Researcher: The surface this nanobody covers is a mostly helical face of a Vibrio DUF3630 family protein, with a hydrophobic middle and charged edges.

The target sequence is: MTSPCIVTMDLHRYLAEQERLDSVLDALDSITKEVTEDLLHYNEVRIGSQRWAFDDVLSVAFETEEFCDICKALAQSTTEPERFLAQRTRYQYMIEAAAEALASTLAERIFHLRKHGGYYHD

The starting binder is: QLQLVESGGGLVQAGGSLRLSCTASGSSYGAGWFRQGPGKEREFVASILWVLGRTYYADSVKGRFTISRDNAKNTLYLQMNSLKSEDTAVYYCAAMTLSPDFTLSYHWGKGTRVTVSS

Predicted structure:
Amino acid sequence: MTSPCIVTMDLHRYLAEQERLDSVLDALDSITKEVTEDLLHYNEVRIGSQRWAFDDVLSVAFETEEFCDICKALAQSTTEPERFLAQRTRYQYMIEAAAEALASTLAERIFHLRKHGGYYHD
Amino acid sequence: QLQLVESGGGLVQAGGSLRLSCTASGSSYGAGWFRQGPGKEREFVASILWVLGRTYYADSVKGRFTISRDNAKNTLYLQMNSLKSEDTAVYYCAAMTLSPDFTLSYHWGKGTRVTVSS
């Protein structure tokens, strides 16, 4: 097998690219965390003319089979406190995970818009 | 298509320990573990949020199981200590993806069997 090896100049480029990637990932994580917390605390998140809020989190969650299963299980467990508490935990997990997923997508849009503004004048 | 591959299941004596792993083929959110014992409904075990790091546990496993993740490896772990016969089940990894049109999809692994002998 004759795979190409990274030469000495490629090591310098590799290290520079890793630092740049880490910076981008840190920015996206920071934006995602802030947007997630805003959505879960019922604050609006604005991106240009678009507005996003907690009911968008619910809209994302409502269309899944998992949400339907939680609703059915809650209805079936109204007389069984331990099953009811377990389904409440699933509900909380589902909602917060959906908020995180939505926030991650919005964070990418926020990051992309900022990058395009700087790049256009090249 | 997101793929989830579990490993680490097996036969263990009561009181023993096992560590389960789940490796994802791509980016996902809201990772967690579920299990289904013989003749029982599938039940929630533990979950962890990727960004916030918040963990959730079923009451039946609190203090014995610990969920964690390694972001660099796209890998989710479940450390199971002080195992009991009632922990015998097929353990499933689950995670979510969100499409650009905001369709949330829930993905399941094929499962890994854990058998706790007395």

How do they meet?

Modeller: The structures and binding changes here are all computed predictions, not measurements. Numbering runs sequentially along each chain, without an antibody scheme. Binder residues 49 to 56 lie around target Glu96 and Glu100, while binder Met96, Leu98, Phe102 and Leu104 cover a patch including target Trp52, Val60, Met94 and Ala101. Each variant is compared with its parent, the best design so far.

Researcher: Suppose Tyr29 to Leu, Leu49 to Val and Val51 to Tyr enter the binder. What happens to binding?

Modeller: It probably weakens greatly. In the parent, these positions touch target Ser104, Ala97 and Lys33, respectively. The variant has no reliable placement, so its contacts cannot explain the loss.

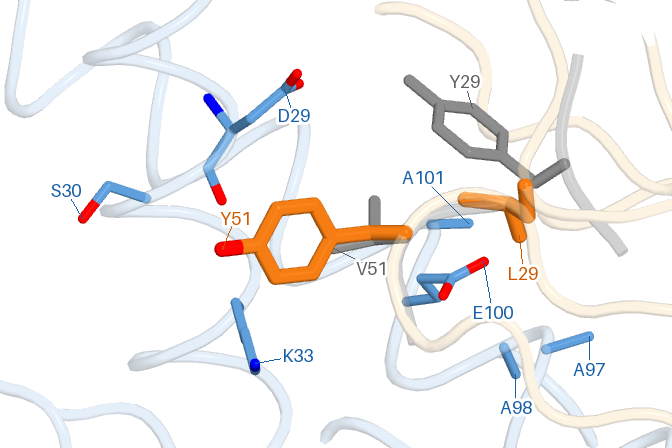
Val51 to Tyr and Tyr29 to Leu are overlaid on the parent's pose, old side chains gray and new orange, with target residues including Lys33, Glu100 and Ala101 in blue. Dashes in these pictures mark polar contacts in a single prediction; some don't hold up in repeat predictions, and the text doesn't count them.

Researcher: Does it bind better with Met96 to Leu and Phe102 to Leu?

Modeller: Yes, it is predicted to, and this becomes the parent. Binder Leu96 keeps target Tyr93 and Met94, while binder Leu102 keeps only target Trp52. Both touch less than before, but binder Leu49 gains target Tyr93 and binder Leu104 gains target Ala98, so neighbours may settle better.

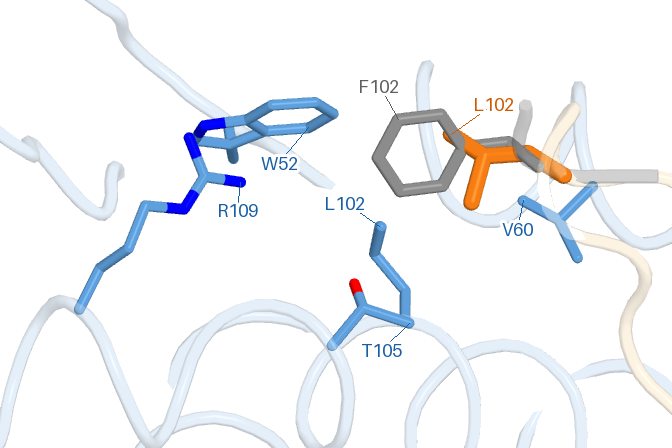
Binder Phe102 to Leu is shown with target Trp52, Leu102 and Thr105.

Researcher: Do Leu49 to Val and Leu104 to Ile weaken binding?

Modeller: Yes, sharply, in the prediction. The parent's Leu49 lies along the target helix from Tyr93 to Glu100, and its Leu104 meets target Val60, Thr64 and Ala98. Both replacements branch nearer the backbone and may fit poorly, though no dependable structure confirms this.

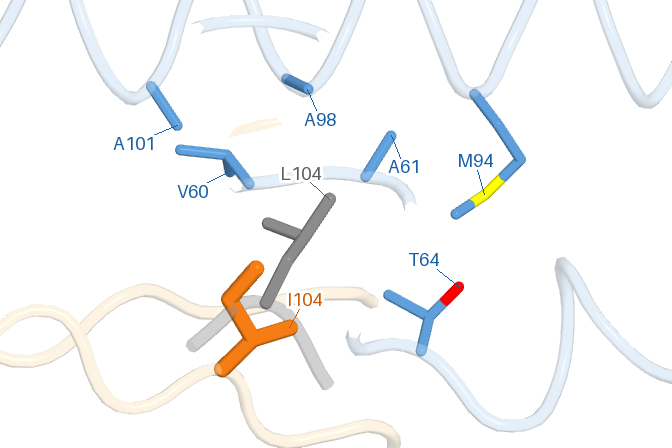
Leu104 to Ile is overlaid on the parent's pose near target Val60, Thr64 and Ala98.

Researcher: Would Val51 to Ile with Arg54 to Met be an upgrade?

Modeller: No, a large predicted downgrade, with uncertain docking. Binder Val51 sits against target Thr32 and Lys33, and binder Arg54 forms a salt bridge with target Glu96. Uncharged methionine cannot keep that bridge, a plausible cost that cannot be separated from isoleucine's effect.

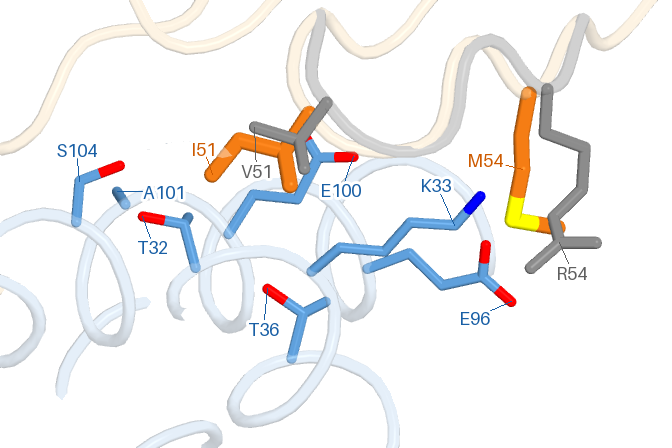
Val51 to Ile and Arg54 to Met are overlaid on the parent's pose near target Lys33 and Glu96.

Researcher: What happens with Tyr29 to Phe, Ser47 to Asp and Val51 to Thr?

Modeller: Binding is expected to weaken. Binder positions 29 and 51 keep their contacts, and binder Asp47 adds a salt bridge to target Arg90. The contacts offer no clear explanation, though partly burying polar groups may cost more than the bridge returns.

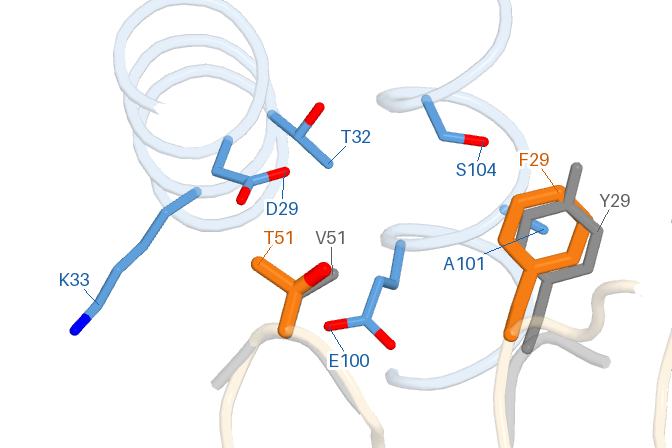
Val51 to Thr and Tyr29 to Phe appear beside target Lys33, Glu100 and Ser104.

Researcher: Is binding better with Val51 to Tyr and Leu98 to Met?

Modeller: Yes, far better as modelled, and both carry forward. Binder Tyr51 keeps valine's contacts and reaches target Asp29. Binder Met98 extends beyond target Ala101 to target Val60 and Leu102, suggesting that a long, flexible side chain suits this hydrophobic patch. Neither earns sole credit, but Tyr51 evidently can be accommodated, despite its earlier showing with other partners.

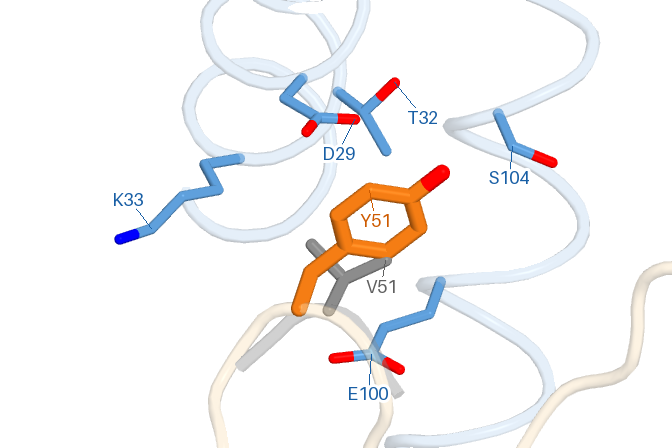
Val51 to Tyr is shown with target Asp29, Thr32, Lys33 and Glu100.

Researcher: Do Leu52 to Ser and Leu104 to Tyr weaken binding?

Modeller: Yes, the computed loss is large. Binder Ser52 trades contact with target Thr36 for another hydrogen bond to target Glu100. Binder Tyr104 touches more than leucine does, but binder Leu96 loses target Ala97 and binder Met98 loses target Leu102. The ring may crowd its neighbours.

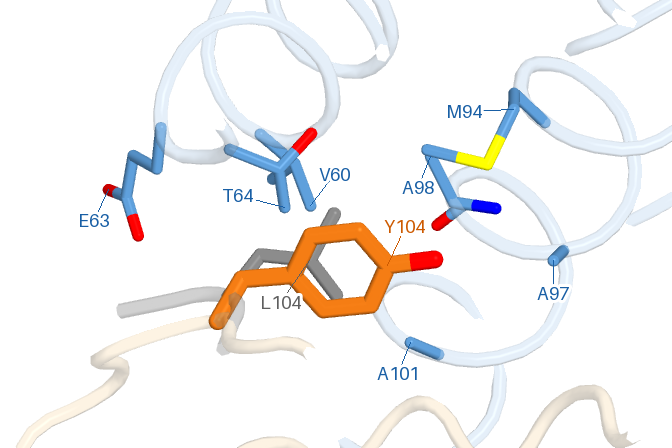
Leu104 to Tyr appears among target Val60, Glu63, Thr64 and Ala98.

Researcher: Suppose someone swaps Tyr51 to Gln and Thr103 to Tyr. Is that an upgrade?

Modeller: No, a steep predicted downgrade. Glutamine removes the ring lying against target Asp29, Thr32 and Lys33, while tyrosine adds bulk where binder Thr103 only grazes target Glu63. Without a trustworthy pose, the cause stays open.

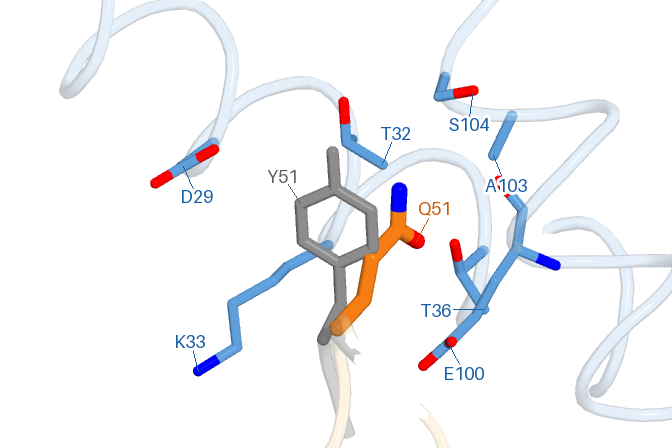
Tyr51 to Gln is overlaid on the parent's pose near target Asp29, Lys33 and Glu100.

Researcher: What would Leu96 to Arg, Ser99 to Met and Leu102 to Gln do?

Modeller: They are predicted to weaken binding severely, leaving the placement unresolved. Binder Leu96 touches target Met94 and Ala97, and binder Leu102 touches target Trp52, Leu102 and Thr105. Charged or polar groups probably suit these largely hydrophobic spots poorly. Binder Ser99 has little contact to lose.

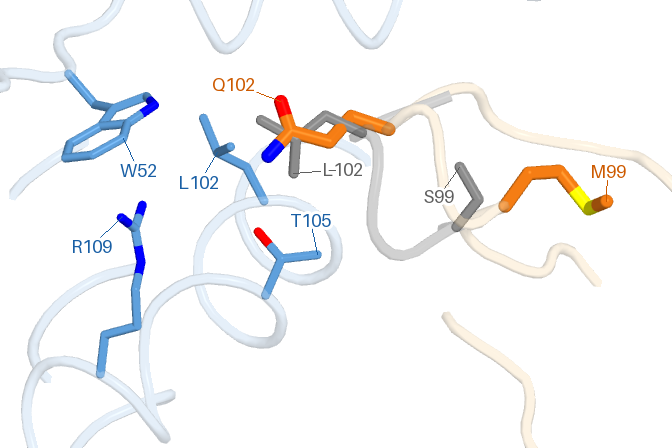
Binder Leu102 to Gln and Ser99 to Met appear with target Trp52, Thr105 and Arg109.

Researcher: Does the binder do better with Tyr51 to Arg and Leu102 to Tyr?

Modeller: No, predicted binding is much worse. Arginine brings positive charge to a position beside target Lys33, and tyrosine puts a larger, more polar group by target Trp52. Either could hurt, but no credible pose settles it.

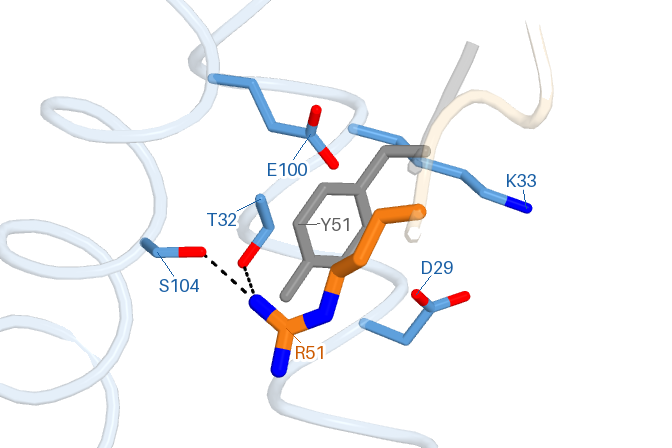
Tyr51 to Arg is shown with target Asp29, Lys33 and Glu100.

Researcher: Do Ala31 to Gly, Trp50 to Lys and Leu52 to Arg weaken binding?

Modeller: No, they strengthen it in the prediction, and all three join the parent. Binder Gly31 gains a backbone hydrogen bond to target Tyr93, and binder Lys50 retains the backbone bond to target Glu100. Binder Arg52 leaves target Thr36 to pair with Glu37 and rest against Leu40. Its charged tip and long stem seem suited to those partners, though its contribution is not isolated.

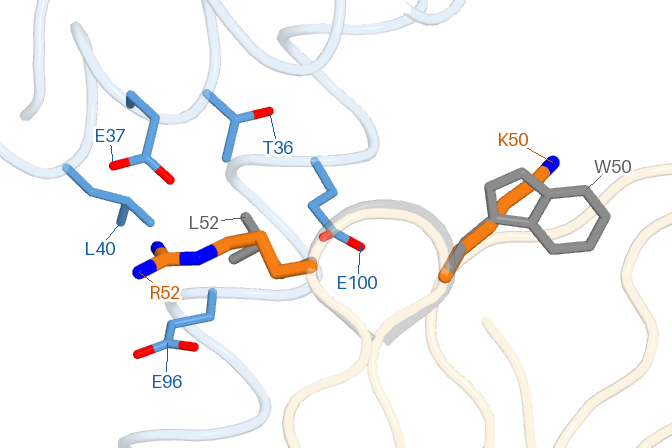
Leu52 to Arg and Trp50 to Lys appear with target Glu37, Leu40 and Glu100.

Researcher: Would Tyr29 to Asp with Leu49 to Thr be an upgrade?

Modeller: No, the prediction is more of a wash, so the parent stays. Binder Asp29 keeps target Ala101 but loses Ser104, and binder Thr49 keeps target Tyr93 and Glu96 but loses Ala97 and Glu100. Threonine branches like valine, so branching at position 49 alone cannot explain the earlier losses.

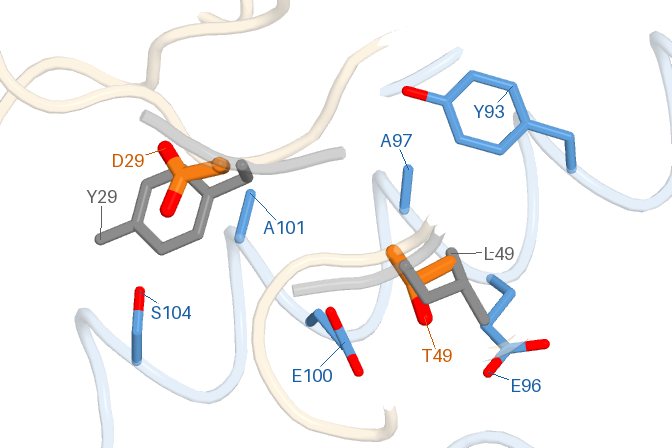
Leu49 to Thr and Tyr29 to Asp appear with target Tyr93, Glu96 and Ala101.

Researcher: Suppose Ser47 to Gly, Leu49 to Tyr and Tyr56 to Trp are introduced. What follows?

Modeller: Much weaker binding is expected. Binder Gly47 nearly loses target Tyr93, and binder Trp56 lacks tyrosine's hydrogen bond to target Glu96 and its contact with Thr89. Binder Tyr49 adds hydrogen bonds to target Tyr93 and Glu96, apparently without compensating.

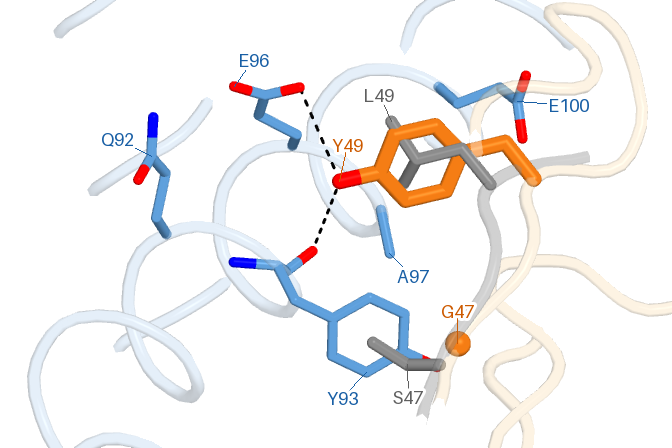
Leu49 to Tyr and Ser47 to Gly appear beside target Tyr93, Glu96 and Ala97.

Researcher: Is binding better with Arg52 to Gly, Met98 to Leu and Tyr106 to Arg?

Modeller: No, it is modelled as worse. Binder Gly52 makes no steady contact, and binder Leu98 falls short of target Val60 and Leu102. Binder Arg106 gains a salt bridge to target Glu66 but gives up Thr64 and Met94. The lost packing may outweigh that gain.

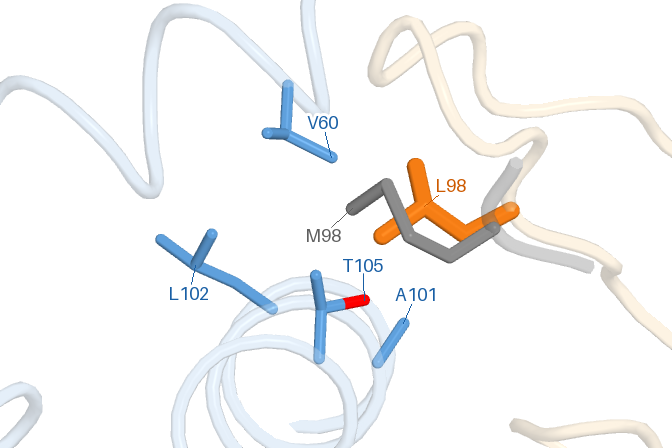
Met98 to Leu is shown with target Val60, Ala101 and Leu102.

Researcher: Do Tyr29 to Asn, Tyr51 to Asn and Tyr106 to Phe weaken binding?

Modeller: Yes, the predicted drop is large, and the pose is uncertain. In this parent, binder Tyr29 and Tyr51 both hydrogen-bond to target Ser104, which shorter asparagines may not reach. Phenylalanine also removes a hydroxyl from the ring beside target Glu66.

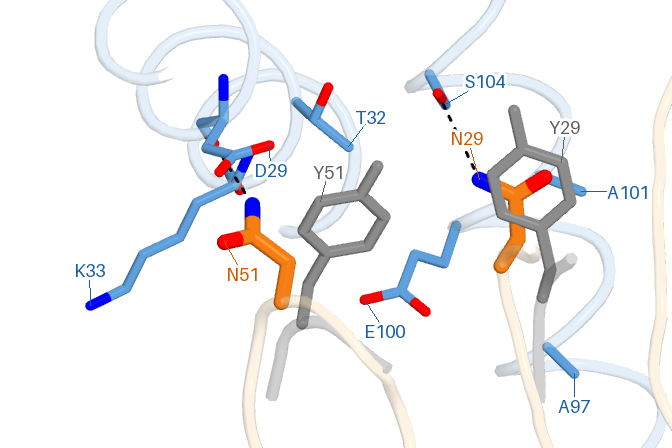
Tyr51 to Asn and Tyr29 to Asn appear with target Lys33, Glu100 and Ser104.

Researcher: Would swapping binder Arg52 to Trp and Leu102 to Arg be an upgrade?

Modeller: No, a major computed downgrade. The new tryptophan touches target Glu37 but cannot form the salt bridge. Binder Arg102 still meets target Trp52, yet loses target Leu102 and sits near target Arg109, where like charges probably repel.

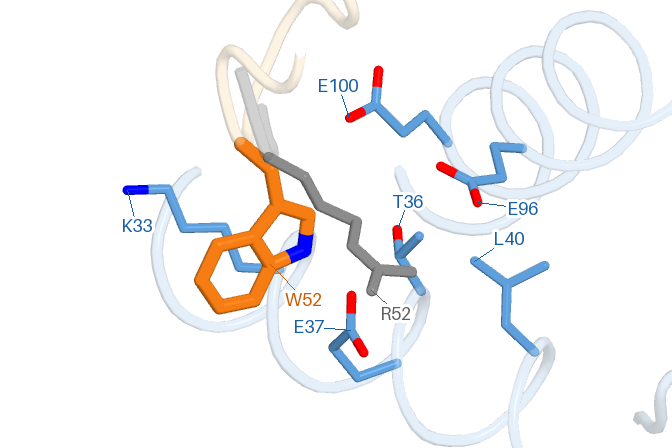
Binder Arg52 to Trp is shown with target Lys33, Glu37 and Leu40.

Researcher: What happens with Gly30 to Phe and Tyr106 to Ile?

Modeller: Predicted binding falls sharply. Binder Gly30 just brushes target Tyr93 and Ala97, perhaps leaving no room for a ring. Isoleucine removes the aromatic face against target Thr64, Glu66 and Met94. No reliable arrangement distinguishes these explanations.

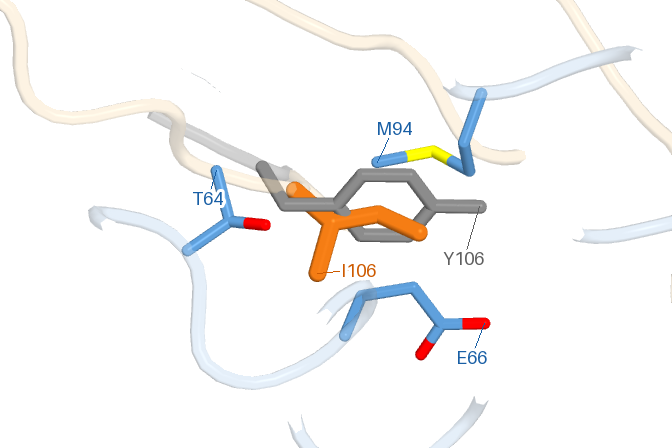
Tyr106 to Ile is overlaid on the parent's pose near target Thr64, Glu66 and Met94.

Researcher: Does it bind better with Leu49 to Thr, Arg52 to Thr and Ser105 to Tyr?

Modeller: No, far worse by prediction. Binder Thr49 loses target Tyr93 and Ala97, binder Thr52 loses the bridge to target Glu37, and binder Tyr105 finds no steady partner. Since Thr49 is tolerated alongside Asp29, suspicion falls more on the other two substitutions.

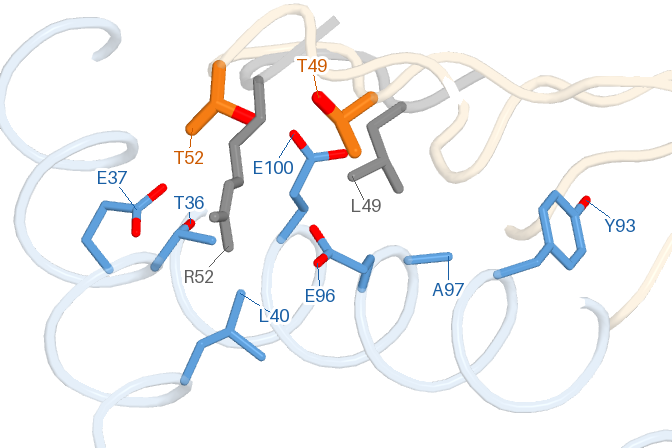
Arg52 to Thr and Leu49 to Thr appear with target Glu37, Glu96 and Glu100.

Researcher: Which design is best overall?

Modeller: The one carrying Ala31 to Gly, Trp50 to Lys, Val51 to Tyr, Leu52 to Arg, Met96 to Leu, Leu98 to Met and Phe102 to Leu. It is predicted to bind far better than the start, with a confidently modelled interface.

Its sequence is: QLQLVESGGGLVQAGGSLRLSCTASGSSYGGGWFRQGPGKEREFVASILKYRGRTYYADSVKGRFTISRDNAKNTLYLQMNSLKSEDTAVYYCAALTMSPDLTLSYHWGKGTRVTVSS

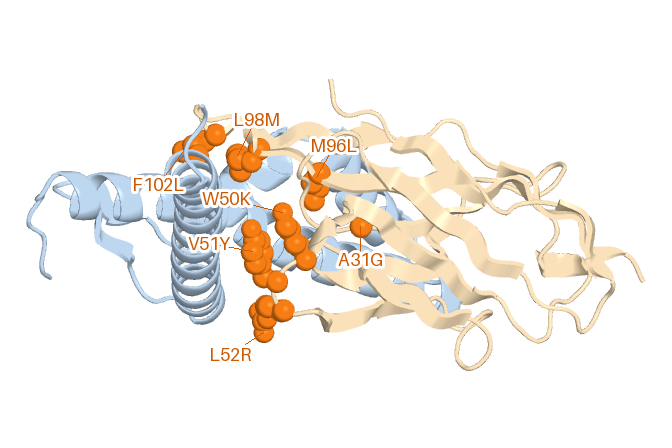
The whole final complex shows the target in pale blue and the binder in pale orange, with side chains that differ from the start as orange spheres.

Researcher: What does this target want from a binder?

Modeller: The predictions favor nonaromatic hydrophobic side chains at binder positions 96, 98, 102 and 104, covering target Trp52, Val60, Met94 and Leu102, with methionine at 98 and leucines at the others. They favor binder Tyr51 against target Thr32 and Lys33, binder Arg52 beside target Glu37, and backbone hydrogen bonds from binder residues 50 to 52 to target Glu100.

The favored design also keeps binder Arg54 and Tyr56 on target Glu96, binder Tyr106 against target Met94, and glycines at binder positions 30 and 31 near target Tyr93. Binder positions 29 and 49 tolerate some change.

The predictions argue against charged or polar groups in the hydrophobic patch, positive charge beside target Arg109, and removing the salt bridges to target Glu37 and Glu96. Extra contacts alone do not guarantee improvement. Because every variant combines substitutions, these preferences are firmer for the combinations than for any single residue.